Shaping a nanobody against a cyanobacterial family 19 glycoside hydrolase

A methionine sits in a surface loop of the target, just after two glycines and a tryptophan and just before a proline. Its flexible, oily side chain is the landmark of this site on the glycoside hydrolase family 19 catalytic domain-containing protein from Cyanophyceae.

The target sequence is: MGKTDHGRGPIELSWNYNYGQVGEALGVDLLANPDLVKLDGAIAFQTALWFWMTPQTPKPSCHAVMTGGWMPSPDDVSKGRAPGFGMTINIINGGLECSIPTNDKVRDRVGFYERFTQMLGVSMGENVYCDRMAHY

The starting nanobody is: QVQLQESGGGLVQAGGSLRLSCAASGSLSNLYQVGWYRQAPGKEREFVAGIASDGITSYADSVKGRFTISRDNDTVYLQMNSLKPEDTAVYYCAALPRYYRRGSGVTLYWGQGTQVTVSS

Predicted starting complex, target first:
Amino acid sequence: MGKTDHGRGPIELSWNYNYGQVGEALGVDLLANPDLVKLDGAIAFQTALWFWMTPQTPKPSCHAVMTGGWMPSPDDVSKGRAPGFGMTINIINGGLECSIPTNDKVRDRVGFYERFTQMLGVSMGENVYCDRMAHY
Amino acid sequence: QVQLQESGGGLVQAGGSLRLSCAASGSLSNLYQVGWYRQAPGKEREFVAGIASDGITSYADSVKGRFTISRDNDTVYLQMNSLKPEDTAVYYCAALPRYYRRGSGVTLYWGQGTQVTVSS
């Protein structure tokens, strides 16, 4: 029983499904109270962490992708999918941002990634973009 | 460029143990991940376990607590304990290279496979 006043397309349906999973994991009823994600900073942050850490078949978690916990299948390899920041973009929002020429939103994501890896003194690694990988 | 050779397969009774080995003919430092997949007759190849170059491991749910992946120099091991008949499959070592050219495609290197048969 989620709120649907923001639209009824595939994106809204995905939100309702995800809100149910996140709400169950956090012990809050996000289907009945979806606005808590916007209004409560702790819930907003915990929601983002949950998405990063939680695989949703056929997608691995972003955490597994970046830490070496995911090994691509032969099907993934044929689709240009490999560990790296670009794969995390594909997991999060690939339908809008991957398999197309790199857009401003992807450049913003990579820009933040570059700045933070510089601050931490670590390499950005390989496969930072997703323009040549099949989206989910 | 990297060649993978599995060994250690065989016939074992249910409840028994086997240790598989995957020897790489190149340096493991050039590989991002090495892991094991298995393929039972009539089924698709499925992930079993993997180990990244920094030592982080991952396991399929069906083998957690029973299988342990480890690495020593240029060899990756899969210790398989408490084996069940459903573990019967050809086990393949697979490796993902650390570096690949953008736009050239990703590839996995595969071994030839080693048969594991668990009798009831």
């Amino acid at each position: 029983m989620g709120k649907t006043d923001h639209g009824r397309g595939p994106i809204e349906l995905s939100w309702n499904y995800n809100y149910g999973q996140v709400g169950e994991a956090l012990g809050v009823d996000l289907l009945a109270n979806p606005d808590l994600v916007k209004l409560d900073g702790a819930i907003a942050f915990q929601t983002a962490l949950w998405f990063w850490m939680t695989p949703q078949t056929p997608k691995p978690s972003c955490h597994a992708v970046m830490t070496g916990g995911w090994m691509p299948s032969p099907d993934d390899v044929s689709k240009g999918r490999a560990p790296g920041f670009g794969m995390t973009i594909n997991i999060i929002n690939g339908g809008l941002e991957c398999s197309i020429p790199t857009n401003d939103k992807v450049r913003d994501r990579v820009g933040f990634y570059e700045r933070f890896t510089q601050m931490l003194g670590v390499s950005m690694g390989e496969n930072v973009y997703c323009d040549r990988m099949a989206h989910y | 460029q990297v060649q993978l050779q599995e060994s250690g397969g065989g016939l074992v009774q249910a409840g028994g143990s086997l240790r598989l080995s995957c020897a790489a003919s190149g340096s493991l430092s050039n590989l991002y991940q090495v892991g094991w997949y298995r393929q039972a007759p009539g089924k698709e190849r499925e992930f079993v376990a993997g180990i990244a170059s920094d030592g982080i491991t991952s396991y399929a749910d069906s083998v957690k607590g029973r299988f342990t992946i480890s690495r020593d120099n240029d060899t990756v091991y899969l210790q398989m304990n408490s084996l069940k008949p459903e573990d019967t499959a050809v086990y393949y070592c697979a490796a993902l290279p650390r570096y690949y050219r953008r736009g050239s495609g990703v590839t996995l290197y595969w071994g030839q496979g080693t048969q594991v048969t668990v009798s009831s």

Residues are numbered sequentially along each chain, not by an antibody scheme. All the structures and binding effects here come from computation rather than measurement.

The methionine is target M71, and binder Q33, Y37 and F47 gather around it. Q33 also hydrogen-bonds to the backbone of target G68 and W70, and Y37 to that of P72. The binder's CDR3 loop spreads over target P72, V77, A82 and P83 and reaches the more polar region around E126. Each trial makes replacements in the incumbent, the best binder so far, and is judged against it.

Is binding lost with R98→L + G103→N + T107→L? Yes, predicted binding declines. These CDR3 residues only graze target E126, R132 and V77, respectively, and the variant cannot be placed reliably. Losing a positive charge near acidic E126 may matter, but the three effects cannot be separated. The starting design remains the incumbent.

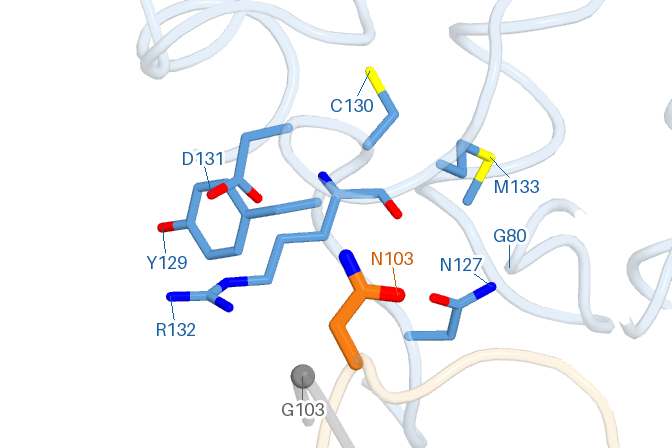
G103→N, laid onto the earlier pose near target D131 and R132, with the old side chain gray, the new one orange and target residues blue. Each close-up shows one of several predicted models, with close polar atoms joined by dashes; the description keeps to bonds found in a majority of the models.

Does G103→D alone damage binding to the target? It doesn't; predicted binding improves, and the replacement is kept. Like the glycine, the aspartate just brushes target R132, so its contacts do not explain the gain. A negative charge could favor a nearby arginine even without close contact.

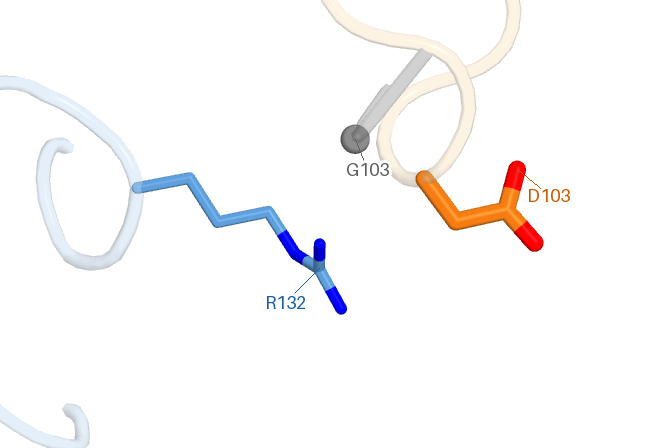
G103→D beside target R132.

Is binding diminished in the Y32→R + S58→N variant? Yes, it is predicted to be diminished, and the incumbent stays. Position 32 in CDR1 still rests on target P83, and position 58 in CDR2 on G69, leaving no obvious cause. Possibly a charged arginine suits the nonpolar proline less well than tyrosine does.

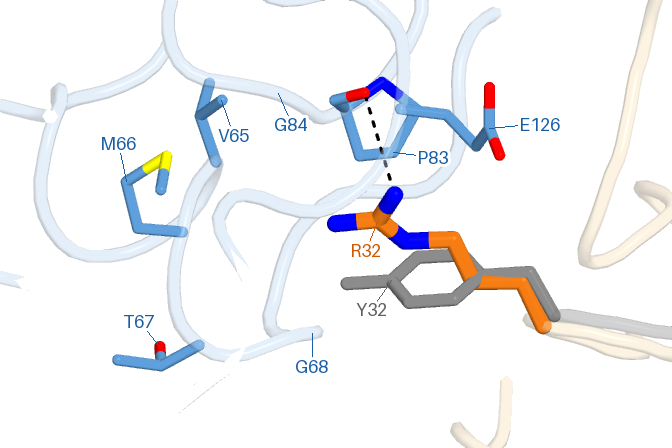
Y32→R near target P83 and E126.

Does Q33→R + Y100→Q weaken or strengthen binding? It weakens it greatly in the model, which finds no dependable pose. Arginine is longer than glutamine and lacks the amide that bonds to the backbone of target G68 and W70. Position 100 in CDR3 gives up a ring that, in the incumbent, lies against target E126. Either change could be responsible.

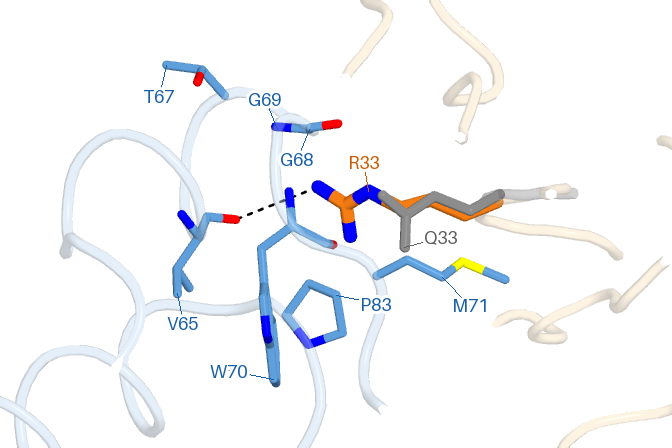
Q33→R by target G68, W70 and M71.

What happens to binding if we introduce Y32→R + S58→N + Y99→S? Predicted binding falls sharply, and the pose becomes uncertain. This is the earlier pair plus the removal of a CDR3 tyrosine that leans on target E126. Because the pair alone does less harm, the serine appears costly in this company.

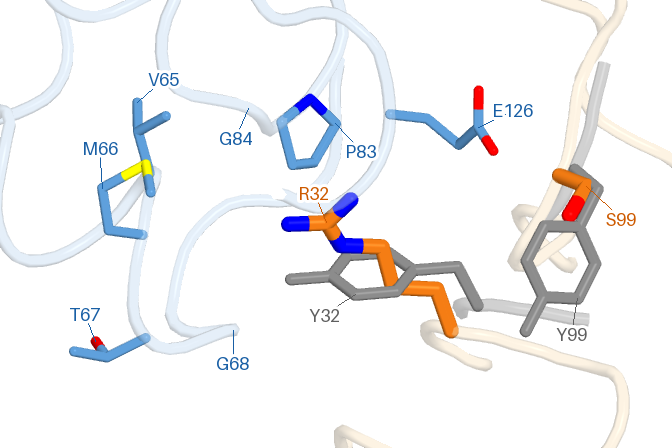
Y32→R and Y99→S with target P83 and E126.

Is binding lost with Q33→M + L108→Y? Yes, the prediction is far poorer, with no trustworthy pose. A methionine side chain cannot reproduce the hydrogen bonds from Q33 to the target backbone. Tyrosine may also be too bulky where L108 of CDR3 meets target V77.

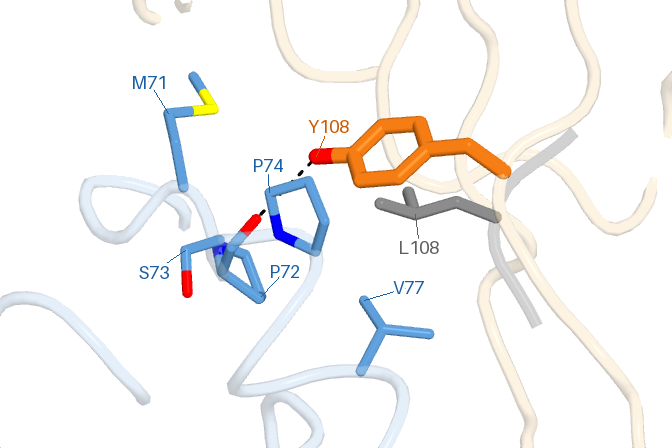
L108→Y near target P74 and V77.

Does Y100→A damage binding? It does; predicted binding suffers badly, and no convincing pose remains. Here a single replacement carries the result. Alanine removes the ring lying against target E126, along with its hydroxyl, which suggests that this position needs a large side chain to reach the target.

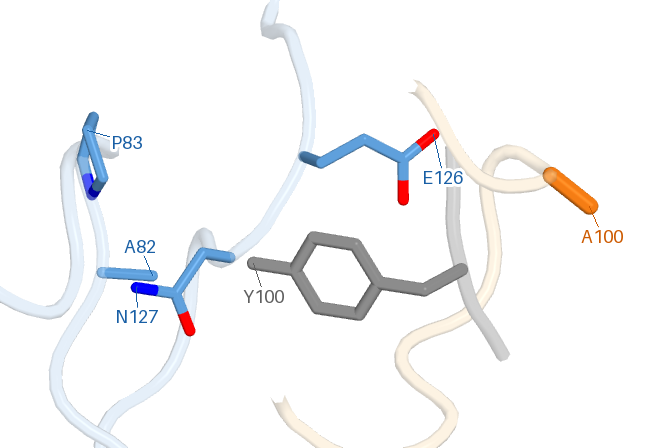
Y100→A, laid onto the earlier pose near target A82, E126 and N127.

Is binding diminished in the Y99→V + R102→G variant? Yes, heavily so in the prediction, and the pose is unresolved. In the incumbent, Y99 contacts target E126, and R102 of CDR3 forms a salt bridge with target D131. Glycine cannot supply that charge and may loosen the loop, though the valine could contribute too.

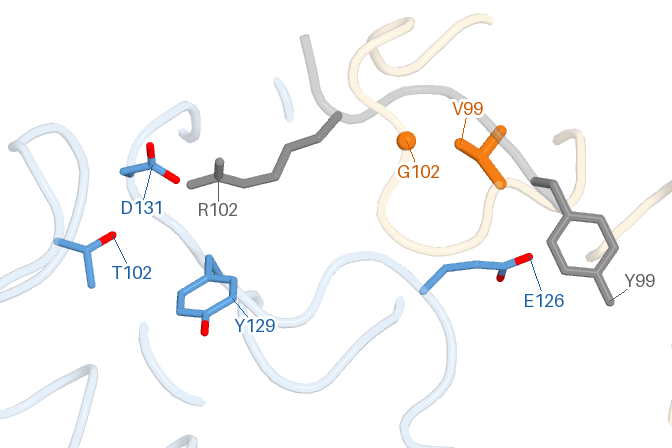
R102→G and Y99→V with target E126, Y129 and D131.

Does G35→Y + A52→D + S58→T weaken or strengthen binding? It is expected to weaken it severely, and the variant has no settled pose. G35 of CDR1 lies at the edge of target M71, while A52 and S58 of CDR2 sit against target G68 and G69. Small residues let a binder approach such a loop closely, so added bulk or a buried charge could push it away.

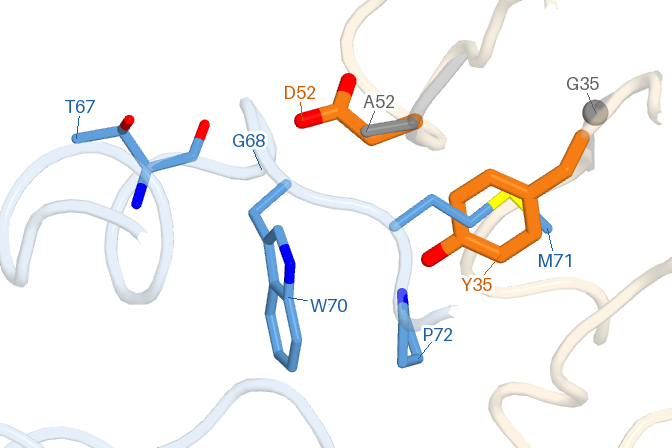
G35→Y and A52→D, laid onto the earlier pose near target G68 and M71.

Suppose we introduce Y32→W + S58→R + Y99→W: what happens to binding? Computed binding drops steeply, with no reliable placement. All three side chains grow, at positions already touching target P83, G69 and E126, respectively. Crowding is a plausible cause, although it cannot be pinned on any one of them.

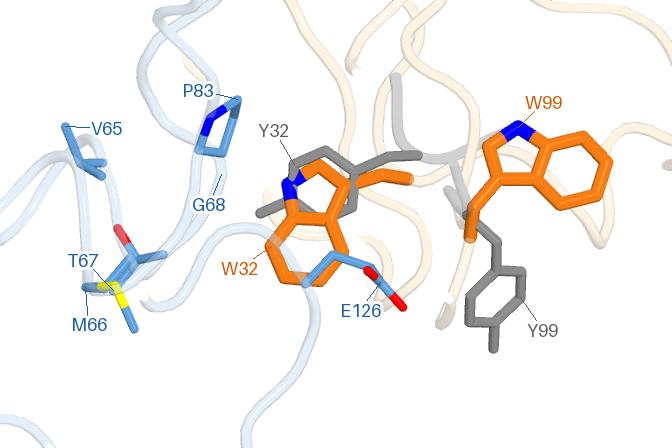
Y32→W and Y99→W with target P83 and E126.

Is binding lost with S58→Y + A95→N + L108→N? Yes, modelled binding declines drastically, and the pose is in doubt. Tyrosine adds bulk by target G69. The asparagines put polar amides where A95 of CDR3 skims target M71 and L108 covers V77, nonpolar side chains that offer an amide little in return for shedding its water.

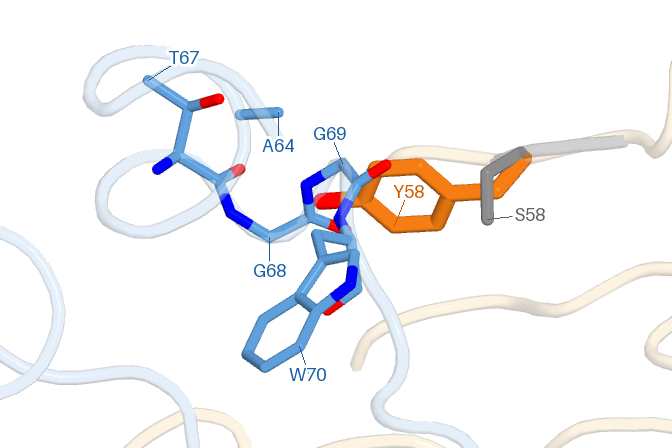
S58→Y, laid onto the earlier pose near target G68, G69 and W70.

Does Q33→H + L96→D damage binding? It does, severely by this prediction, leaving no credible pose. L96 of CDR3 lies against target P72 and P83, where aspartate would press a charge onto nonpolar rings. Histidine can hydrogen-bond, but its rigid ring may not reach the target backbone as Q33 does.

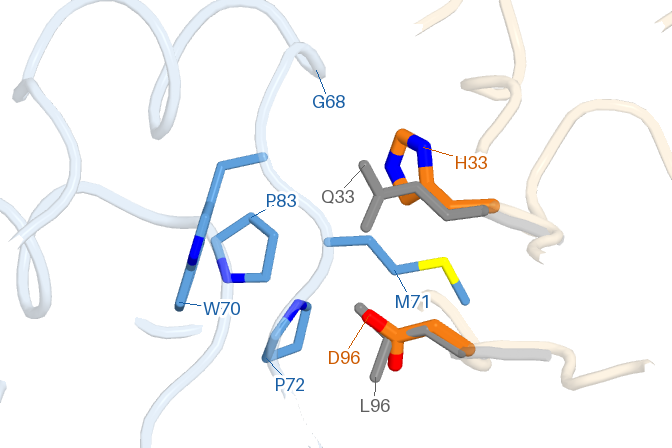
Q33→H and L96→D, laid onto the earlier pose near target W70, M71, P72 and P83.

Is binding diminished in the G50→S + S58→T + R102→L variant? Yes, predicted binding is greatly diminished, and the placement is unclear. The CDR2 replacements add volume beside target M71 and G69, and leucine cannot pair with target D131. Both variants lacking R102 fare very poorly, which implicates the salt bridge without isolating it.

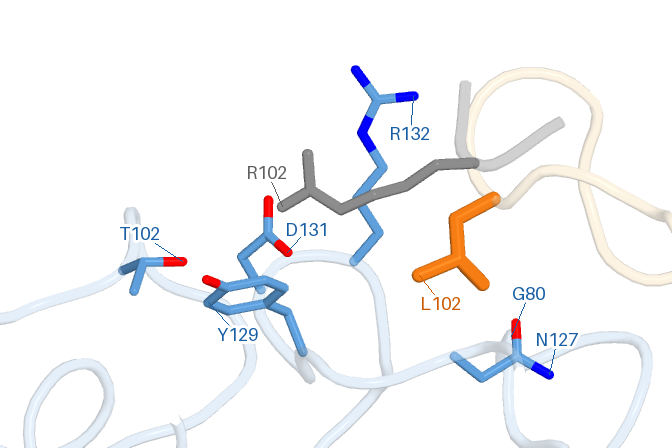
R102→L near target D131 and R132.

Does D54→N + I56→V weaken or strengthen binding? It strengthens predicted binding, and both CDR2 replacements join G103→D in the incumbent. D54 hardly reaches target T67, whereas N54 hydrogen-bonds to its backbone, plausibly because an amide can donate a hydrogen bond and a carboxylate cannot. The smaller V56 keeps the contact with target G68, and binder L108 now also touches target P74. The credit belongs to the pair.

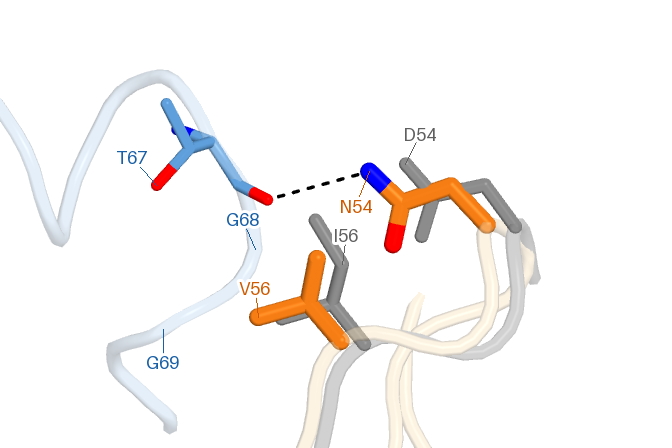
I56→V and D54→N along target T67, G68 and G69.

What happens to binding if we introduce L96→F? Predicted binding decreases dramatically, and the model cannot settle on a pose. Phenylalanine is hydrophobic like leucine, but larger and flatter. The space by target P72 and P83 therefore seems to demand the right shape as well as a nonpolar side chain.

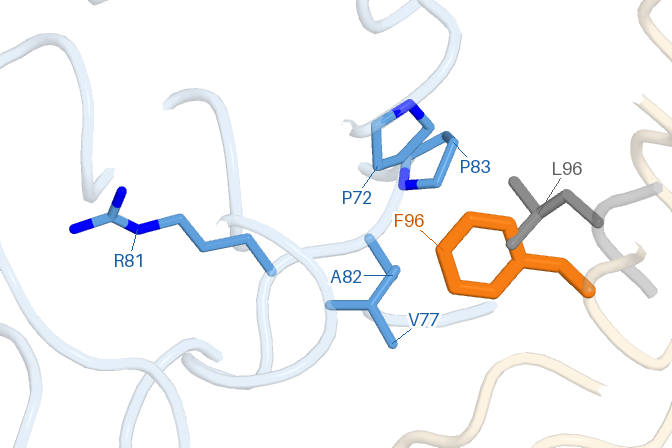
L96→F among target P72, V77 and P83.

Is binding lost with A52→Y + A95→I? Yes, the computed decline is large, and no firm pose emerges. The alanines sit against target G68 and at the fringe of M71, respectively. Both have now been enlarged with polar and with more hydrophobic side chains, always alongside other changes, and the poor results hint at limited room.

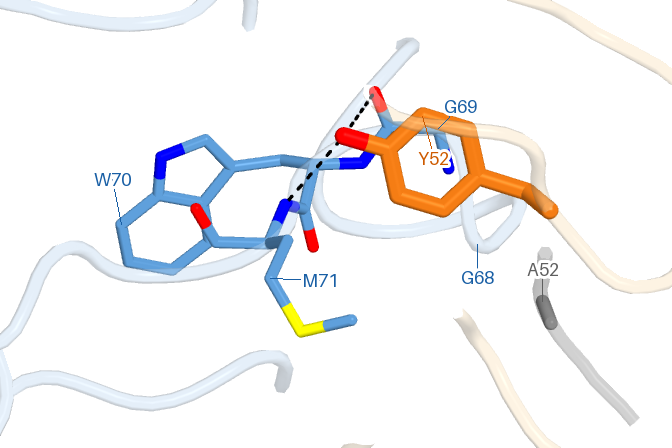
A52→Y beside target G68, G69 and M71.

Does Q33→Y + V56→T damage binding? It does; predicted binding suffers greatly. Y33 still touches target M71 but loses the backbone hydrogen bonds to G68 and W70, while T56 only skirts target G69 and M71. Binder A52 gains contact with target G69 and M71, and binder S53 makes a backbone hydrogen bond to G68. However, framework Y37 and F47 both leave M71, and Y37 loses its bond to target P72. The loop seems to be reseated, and the new contacts do not make up for the old.

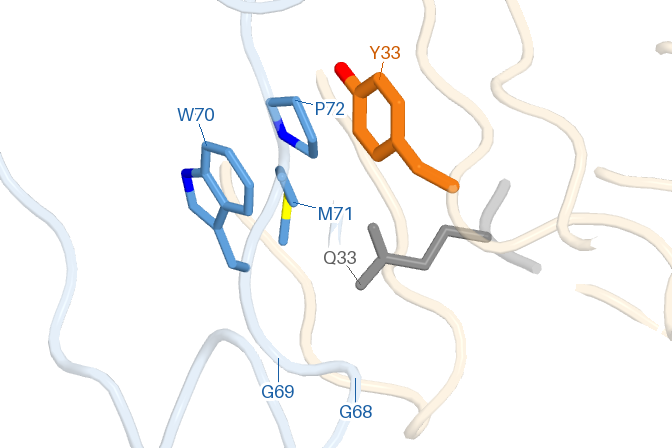
Q33→Y by target G68, W70 and M71.

Is binding diminished in the Y32→L + Y99→S + V106→P variant? No; it is predicted to be enhanced, and all three replacements are kept. L32 stays on target P83, while S99 retains only a glancing contact with E126. P106 in CDR3 holds target V77 and A82, adds G80, and may stiffen the loop. None can be credited alone, but Y99→S, harmful in an earlier combination, is evidently tolerated in this one.

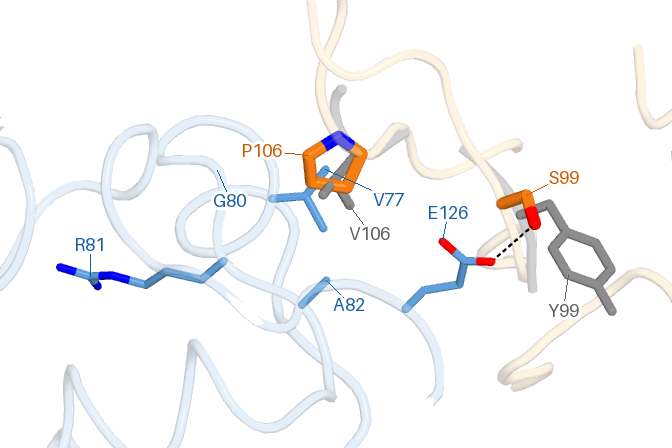
V106→P and Y99→S with target V77, G80, A82 and E126.

The best design overall thus carries Y32→L + D54→N + I56→V + Y99→S + G103→D + V106→P. Its predicted binding is far better than that of the start, and its interface is modelled with confidence.

Its sequence is: QVQLQESGGGLVQAGGSLRLSCAASGSLSNLLQVGWYRQAPGKEREFVAGIASNGVTSYADSVKGRFTISRDNDTVYLQMNSLKPEDTAVYYCAALPRSYRRDSGPTLYWGQGTQVTVSS

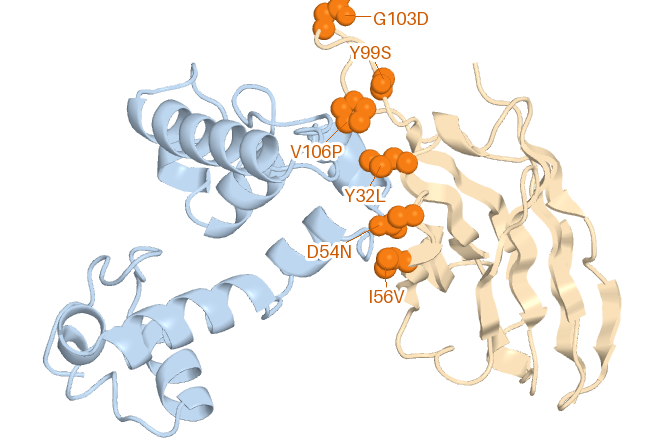
The whole final complex, with the target pale blue, the binder pale orange and side chains that differ from the start as orange spheres.

What does this target want from a binder? Around target M71, the predictions favor aromatic Y37 and F47, with Q33 and N54 offering amides to the loop's exposed backbone. Every variant replacing Q33 fares much worse, though each has another change too. Nearby, they favor small residues at binder positions 35, 50, 52, 58 and 95, and a compact valine at 56.

Over target P72, P74, V77, A82 and P83, the predictions favor well-fitted nonpolar side chains: binder L32, L96, P106, L108 and W110. At the polar edge, they favor Y100, which in the final model hydrogen-bonds to target N127, and R102, which pairs with target D131 despite lying close to the like charge of R132. An aspartate at binder position 103, near that arginine, also helps.

The clearest things to avoid, each tested alone, are trimming Y100 to alanine and enlarging L96 to phenylalanine. The combined trials also argue against crowding the methionine loop, placing charge on the prolines and giving up the salt bridge.